# A nanobody against a winged helix-turn-helix protein

The surface this nanobody covers on the winged helix-turn-helix domain-containing protein of Bacillus pseudomycoides is built mainly from helices and loops. The helices present leucine and methionine side chains beside charged residues, while the loops offer exposed backbone for hydrogen bonding.

Target sequence: RGNQATIQEKEPVSETIECLDLKIDPTKRRVFVCGHEIELTVKEFEVLYIMAKHPKQVFSRSQLLEQIWNFEYEGCTNAVTVVMSRLREKLEKHTT

Starting nanobody: QVQLQESGGGLVQAGGSLRLSCAASGNIILIIRMGWYRQAPGKERELVASIWNDGSTNYADSVKGRFTISRDNAKNTVYLQMNSLKPEDTAVYYCAAGDLLLRFVPPDDPEYYAYWGQGTQVTVSS

Modelled complex:
């Protein structure tokens, strides 16, 4: 989608992201926490990946809706909040 | 839930040095930035120094050249080496940590930081 051009546009090679105990494989769309694979929905993965790939960028909820939901999610800004909450729960389950 | 524990504060004469430590524990997988704020009596809390997971750093103008922030990833601990201390550095110093998923405000905004320590007092006598 053209929206990657506003955040990162240089035909990036899909790169595995490793940060401490978090590993993201964008090519196979797999995520590992402390070596354990966790299952994410499509939207959960896309939010995690874009935020992890741009750790210093401030995001608005509108930017996430545009880039992840392609403005197809009319009038429901709650979608970002729900996805963020579920994503956090899944990621943190293995660190306690 | 992340716990931040500061140590290393105290009383020191002007021109002296102190090293602050902040150990992070708990669900730290989402922590991408850590830093130090300080609050002097009657003043607002201000950013002193910060460090990202990639090692890049940022400093307040008032401490550049005197303070150094560093991170030991194996211990999940951030340090603030404070040299050439001045009486105006007297404040409570707070450790703070920023979360990967809570980035709807700029990093220099205190609301960027989801987790805070209890603070450690630094007093610089003349």
């Amino acid at each position: 989608r053209g929206n990657q051009a506003t955040i990162q546009e240089k035909e990036p090679v899909s790169e595995t992201i490793e940060c401490l105990d978090l590993k993201i494989d964008p090519t196979k769309r797999r995520v590992f926490v402390c070596g354990h694979e966790i299952e994410l929905t499509v939207k959960e993965f896309e939010v995690l990946y874009i935020m992890a790939k741009h750790p210093k960028q401030v995001f608005s909820r509108s930017q996430l809706l545009e880039q992840i939901w392609n403005f197809e999610y009319e009038g429901c800004t709650n979608a970002v909040t729900v996805v963020m909450s579920r994503l956090r729960e899944k990621l943190e389950k293995h660190t306690t | 839930q992340v716990q931040l524990q500061e140590s290393g504060g105290g009383l020191v004469q002007a021109g002296g040095s102190l090293r602050l430590s902040c150990a992070a524990s708990g669900n730290i997988i989402l922590i991408i930035r850590m830093g130090w704020y300080r609050q002097a009596p009657g003043k607002e809390r201000e950013l002193v120094a910060s460090i990202w997971n990639d090692g890049s750093t940022n400093y307040a103008d008032s401490v550049k050249g005197r303070f150094t922030i560093s991170r030991d990833n194996a211990k999940n601990t951030v340090y603030l080496q404070m040299n050439s201390l001045k009486p105006e550095d007297t404040a409570v110093y707070y450790c703070a940590a920023g979360d990967l998923l809570l980035r709807f405000v700029p990093p220099d905004d205190p609301e960027y930081y989801a987790y805070w320590g209890q603070g450690t007092q630094v007093t610089v006598s003349s």

All structures, and every verdict on whether binding strengthens, weakens or holds, are computed rather than measured. Numbering is sequential along each chain and follows no antibody scheme. Each variant makes substitutions in the working design, the best nanobody so far.

## 1. N27Y + R103L

N27Y + R103L decreases predicted affinity. In CDR1, Tyr27 loses the hydrogen bond that asparagine makes to target Thr95. In CDR3, Leu103 gives up arginine's hydrogen bonds to the target backbone at Met51, His54, Pro55, Gln57 and Phe59. It also takes over contacts with target Leu64 and Met84 from binder Phe104. Either the lost bonds or this competition for space could be responsible.

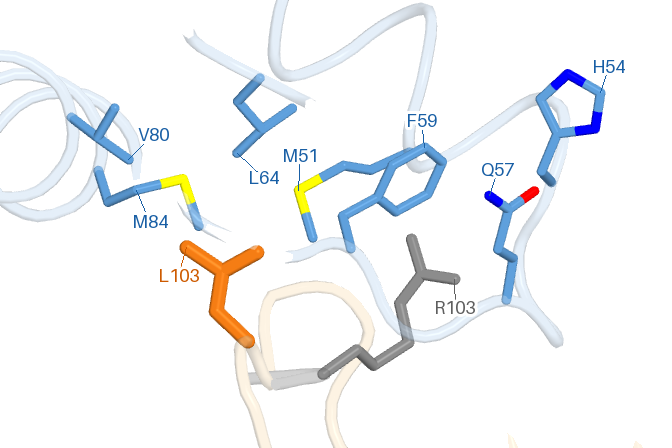
R103L, with the old side chain in gray, the new one in orange, and target residues including Met51, Phe59, Leu64 and Met84 in blue. Throughout, dashed lines are the polar contacts of just the one model drawn; only those that persist from model to model count as bonds in the text.

## 2. L30F + F104I

Predicted affinity decreases with L30F + F104I. In the working design, Leu30 rests against target Arg88, and Phe104 lies among target Phe59, Ser60, Arg61, Leu64 and Met84. Branched isoleucine may fill that space poorly, or Phe30 may be too bulky, but the variant cannot be placed reliably.

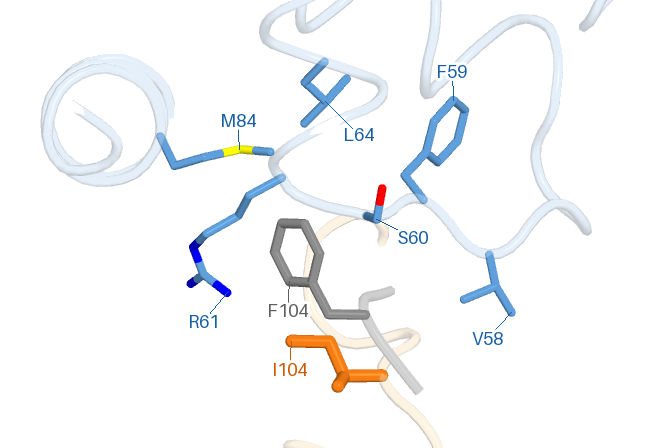
F104I overlaid on the earlier design's pose, near target Phe59, Leu64 and Met84.

## 3. G26A + P106I + Y112R

G26A + P106I + Y112R lowers predicted affinity. Binder Gly26 has no lasting target contact, while Pro106 and Tyr112 only graze target Val58 and Pro55, respectively. These marginal contacts do not explain the loss, and the variant's binding geometry is uncertain.

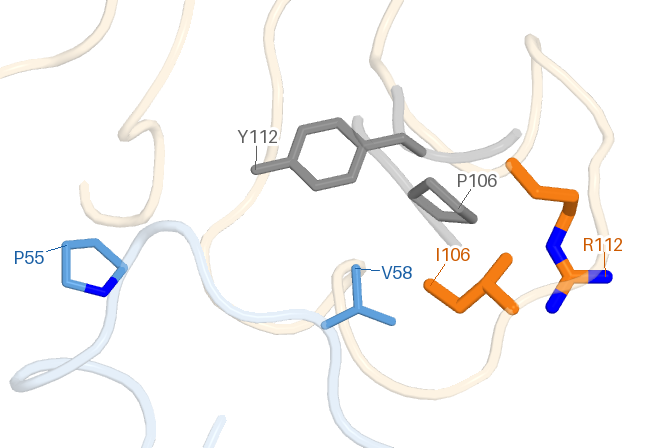
P106I + Y112R overlaid on the earlier design's pose, with target Pro55 and Val58.

## 4. W52D + P107I

With W52D + P107I, predicted affinity falls. Trp52 in CDR2 originally lies against target Lys56, and binder Pro107 skims target Val58. Aspartate could in principle pair with the lysine, but it lacks tryptophan's broad packing surface. No dependable complex emerges to test that explanation.

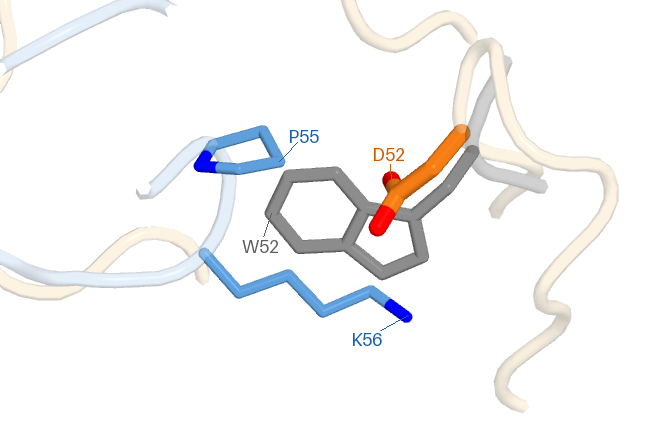
W52D beside target Pro55 and Lys56.

## 5. I29M

I29M leaves predicted affinity about the same and is not kept. Ile29 in CDR1 touches target Asp21, Leu22, Val33 and Thr95, whereas methionine retains only Val33. Binder Leu30 gains contact with target Leu91, which may compensate.

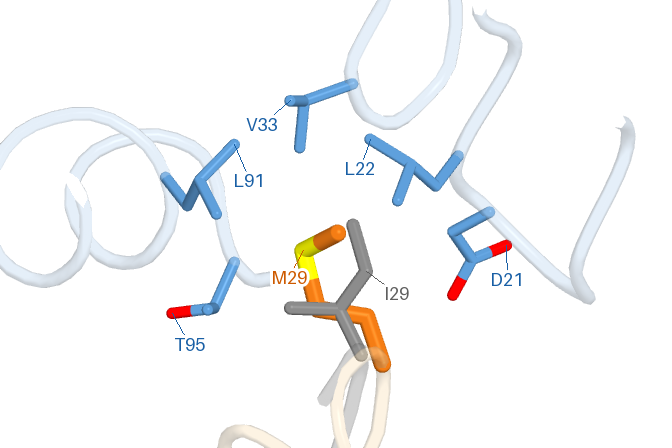
I29M among target Asp21, Leu22, Val33, Leu91 and Thr95.

## 6. L101N + L102R + P107D

Predicted affinity decreases sharply with L101N + L102R + P107D. Binder Leu101 normally nestles against Met84, Leu87 and Arg88 on a target helix, while Leu102 and Pro107 are peripheral. Polar asparagine on this largely nonpolar patch is a plausible cause, though it is not tested alone and the new contacts are unresolved.

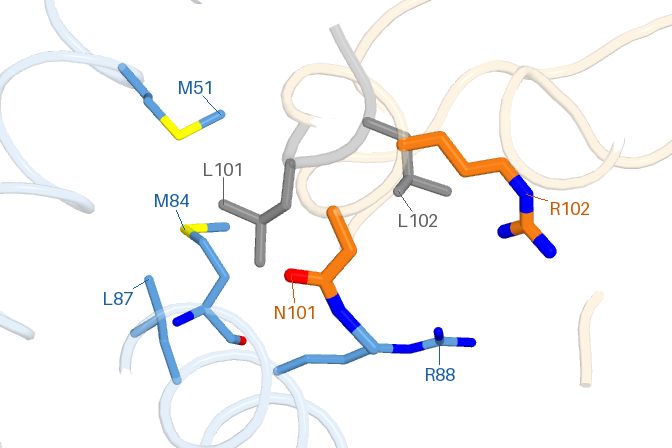
L101N + L102R near target Met84, Leu87 and Arg88.

## 7. L30M + L101K + R103K

L30M + L101K + R103K brings a large decrease in predicted affinity, with no trustworthy bound arrangement. Lys101 would put a positive charge on the same nonpolar patch, close to target Arg88. Lys103 keeps arginine's charge but lacks the branched tip that bonds to the target backbone. Their effects cannot be separated from that of Met30.

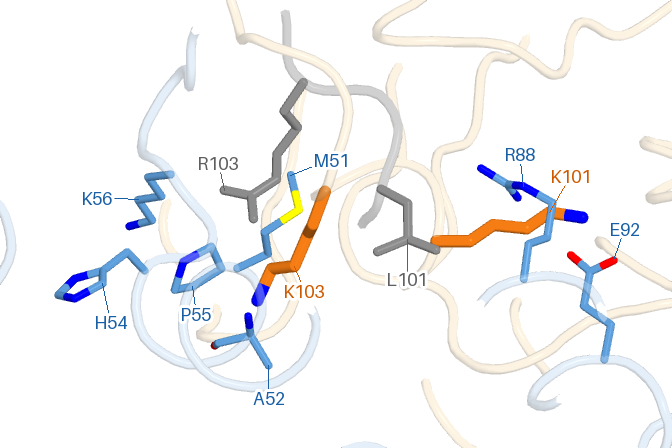
L101K + R103K overlaid on the earlier design's pose, near target Met51, Pro55 and Arg88.

## 8. L100H

L100H alone greatly decreases predicted affinity. Leu100 in CDR3 sits against Ala52 on a target helix, and the histidine variant finds no convincing placement. The site probably needs an aliphatic side chain and accommodates a flat, polar ring poorly.

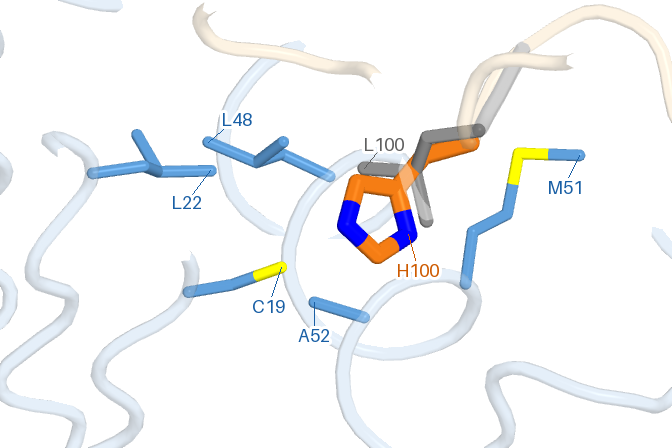
L100H near target Leu48, Met51 and Ala52.

## 9. R103G + D108G

Predicted affinity is essentially unchanged by R103G + D108G, so the working design stays. Gly103 loses every contact of the arginine side chain but keeps the main-chain hydrogen bond to target Phe59. Binder position 108 has no steady partner before or after. Unless D108G offsets a loss, arginine contributes less than its contacts suggest.

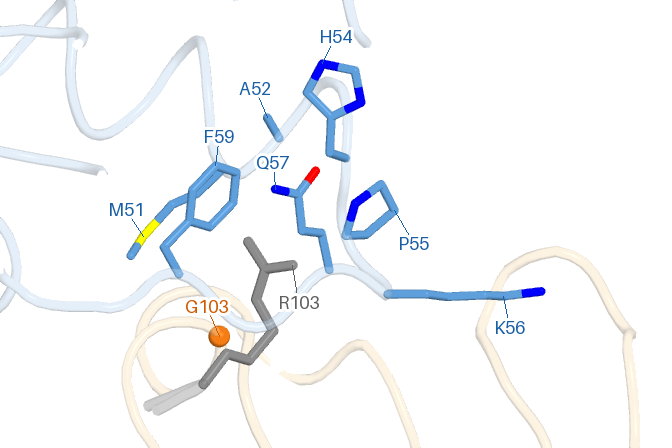
R103G beside target Met51, His54, Pro55, Gln57 and Phe59.

## 10. L102K

L102K increases predicted affinity and enters the working design. Both leucine and lysine merely brush target Arg88, so the contacts do not account for the gain. Lysine may simply suit a CDR3 position at the edge of the interface, where water is within reach.

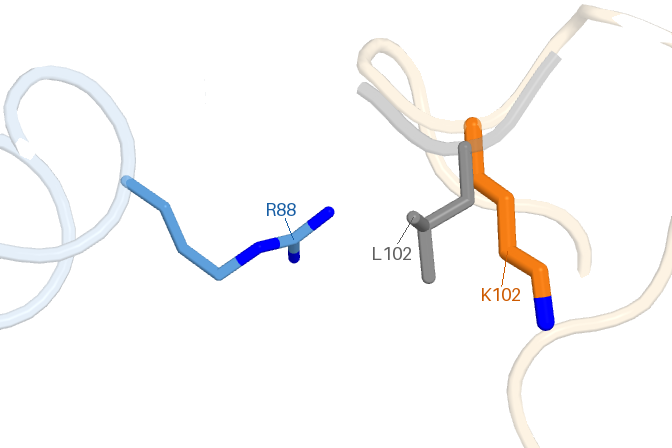
L102K beside target Arg88.

## 11. L101M

With L101M, predicted affinity decreases. Methionine meets the same target residues as leucine: Met84, Leu87 and Arg88. The difference may lie in shape, since branched leucine could fit more snugly and has less flexibility to lose on binding.

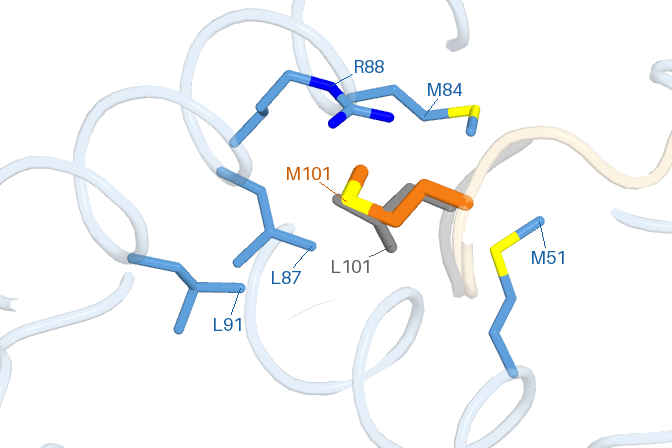
L101M against target Met84, Leu87 and Arg88.

## 12. I29V + R103Q

Predicted affinity increases with I29V + R103Q, and both are carried forward. The smaller Val29 releases target Leu22, while binder Leu30 picks up target Leu91 and binder Trp52 reaches target Pro55. Gln103 preserves hydrogen bonds to the target backbone at Met51, His54, Gln57 and Phe59, losing the one to Pro55. Its neutral amide may satisfy this site without burying a charge, although neither substitution is isolated.

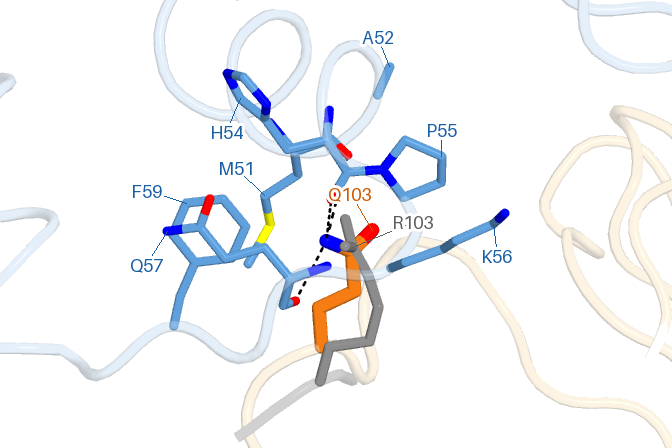
R103Q beside target Met51, His54, Gln57 and Phe59.

## 13. D99Y + L101F + F104W

D99Y + L101F + F104W causes a steep decrease in predicted affinity. Tyr99 removes the charge that pairs with target Arg88, while Phe101 and Trp104 enlarge side chains that both adjoin target Met84. Crowding is plausible, but the modelled complex is too uncertain to show it.

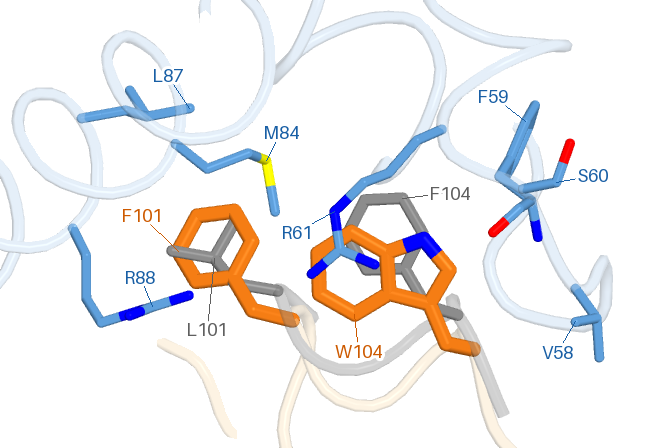
L101F + F104W near target Phe59, Met84, Leu87 and Arg88.

## 14. V29I + Q103R + F104L

Predicted affinity holds roughly steady with V29I + Q103R + F104L, and the variant is not adopted. The reversions restore contact with target Leu22 and the hydrogen bond to target Pro55. Leu104 keeps target Phe59, Ser60 and Arg61 but no longer reaches Met51, Leu64 or Met84. Binder Val105 may compensate by settling against target Val58 and forming a main-chain hydrogen bond with Phe59.

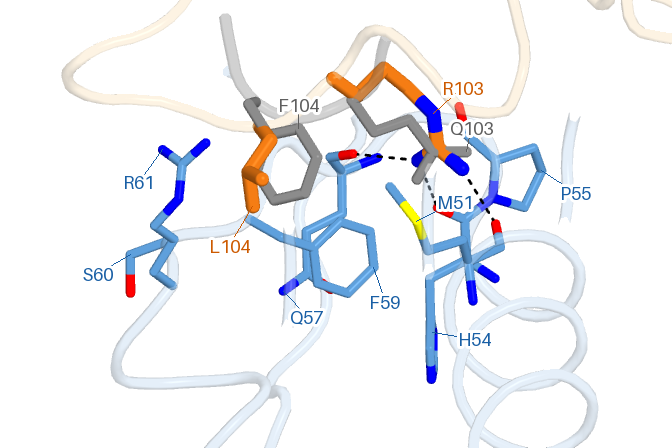
Q103R + F104L with target Met51, Pro55, Phe59 and Arg61.

## 15. L100D + L101F + F104Y

L100D + L101F + F104Y decreases predicted affinity markedly and leaves the binding mode undefined. Asp100 would bring a charge to where leucine covers target Met51 and Ala52, so the loss agrees with the earlier histidine result. The added bulk of binder Phe101 and the hydroxyl of Tyr104 may also contribute.

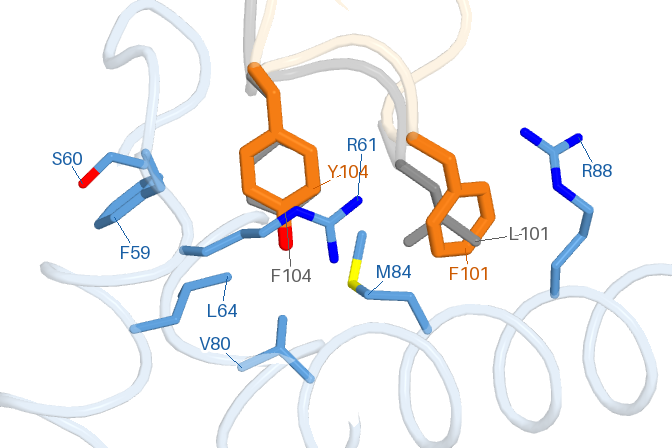
L101F + F104Y near target Phe59, Leu64, Val80 and Met84.

## 16. D99Y

On its own, D99Y decreases predicted affinity. Asp99 forms a salt bridge with target Arg88 but lies near the like charge of target Glu92. Tyrosine instead leans on Arg88 and hydrogen-bonds to Glu92. The salt bridge appears to be worth more than these new contacts and the relief of repulsion.

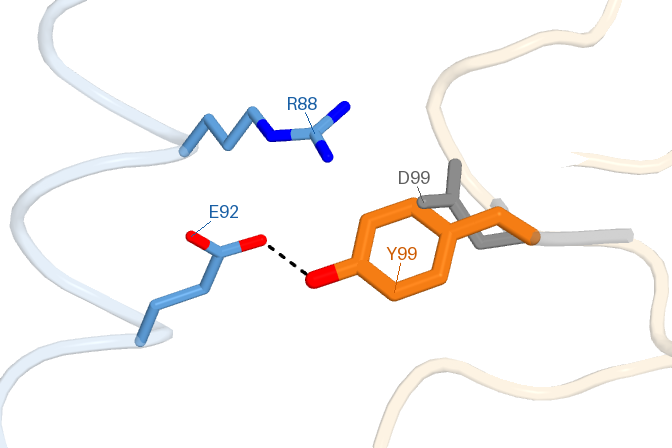
D99Y beside target Arg88 and Glu92.

## 17. V29M + P106G + Y115W

Predicted affinity increases with V29M + P106G + Y115W, and all are kept. Met29 retains target Val33 and trades polar Asp21 and Thr95 for nonpolar Leu22 and Leu91. Binder Gly106 and Trp115 remain peripheral. Elsewhere, binder Gln1 and Asn27 gain hydrogen bonds with target Glu92, and binder Asp99 is no longer close to that glutamate. Since methionine at position 29 makes little difference in variant 5, the gain may depend on the combination.

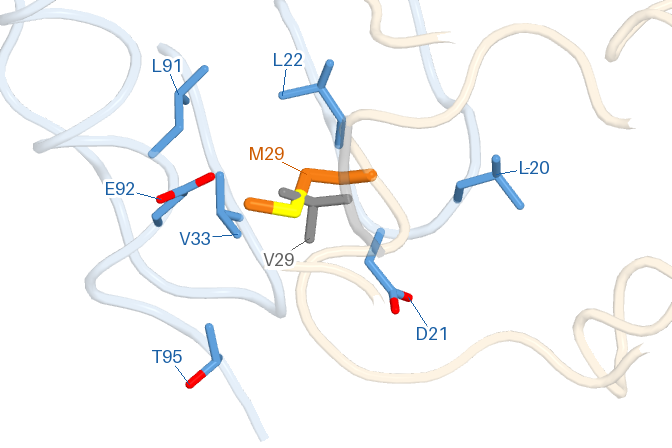
V29M among target Leu22, Val33, Leu91 and Glu92.

## What the target wants from a binder

Variant 17 is the best design overall. Relative to the start it carries I29M + L102K + R103Q + P106G + Y115W, and its predicted affinity is far higher, although the modelled interface is only moderately certain.

Final nanobody: QVQLQESGGGLVQAGGSLRLSCAASGNIMLIIRMGWYRQAPGKERELVASIWNDGSTNYADSVKGRFTISRDNAKNTVYLQMNSLKPEDTAVYYCAAGDLLKQFVGPDDPEYYAWWGQGTQVTVSS

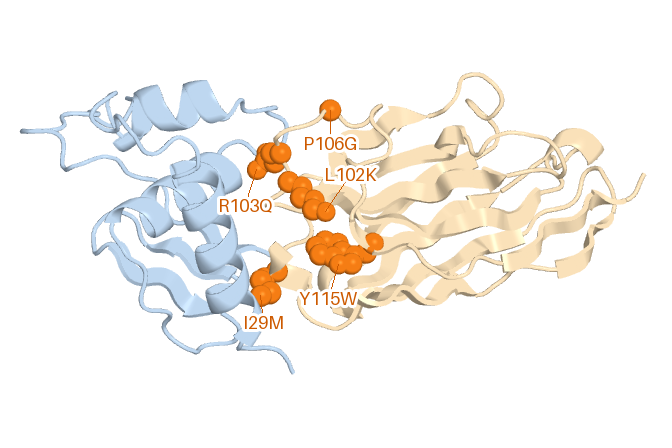
The whole final complex, with the target in pale blue, the binder in pale orange and side chains that differ from the start as orange spheres.

The predictions favor a closely fitted nonpolar core in CDR3: Leu100 on target Met51 and Ala52, Leu101 on target Met84 and Leu87, and Phe104 beside target Phe59 and Leu64. Leucine at 104 is tolerated in one combination.

Around this core, they favor binder Asp99 paired with target Arg88, and lysine over leucine at position 102. Binder position 103 keeps its main-chain hydrogen bond to target Phe59 with each tolerated residue (arginine, glycine and glutamine). In CDR1, position 29 accepts several nonpolar side chains against target Val33. In CDR2, Trp52, Asp54 and Ser56 remain around target Lys56, though none is tested alone.

The predictions argue against polar or charged residues at binder positions 100 and 101, against enlarging 101 and 104 together, and against trading the Asp99 salt bridge for aromatic packing.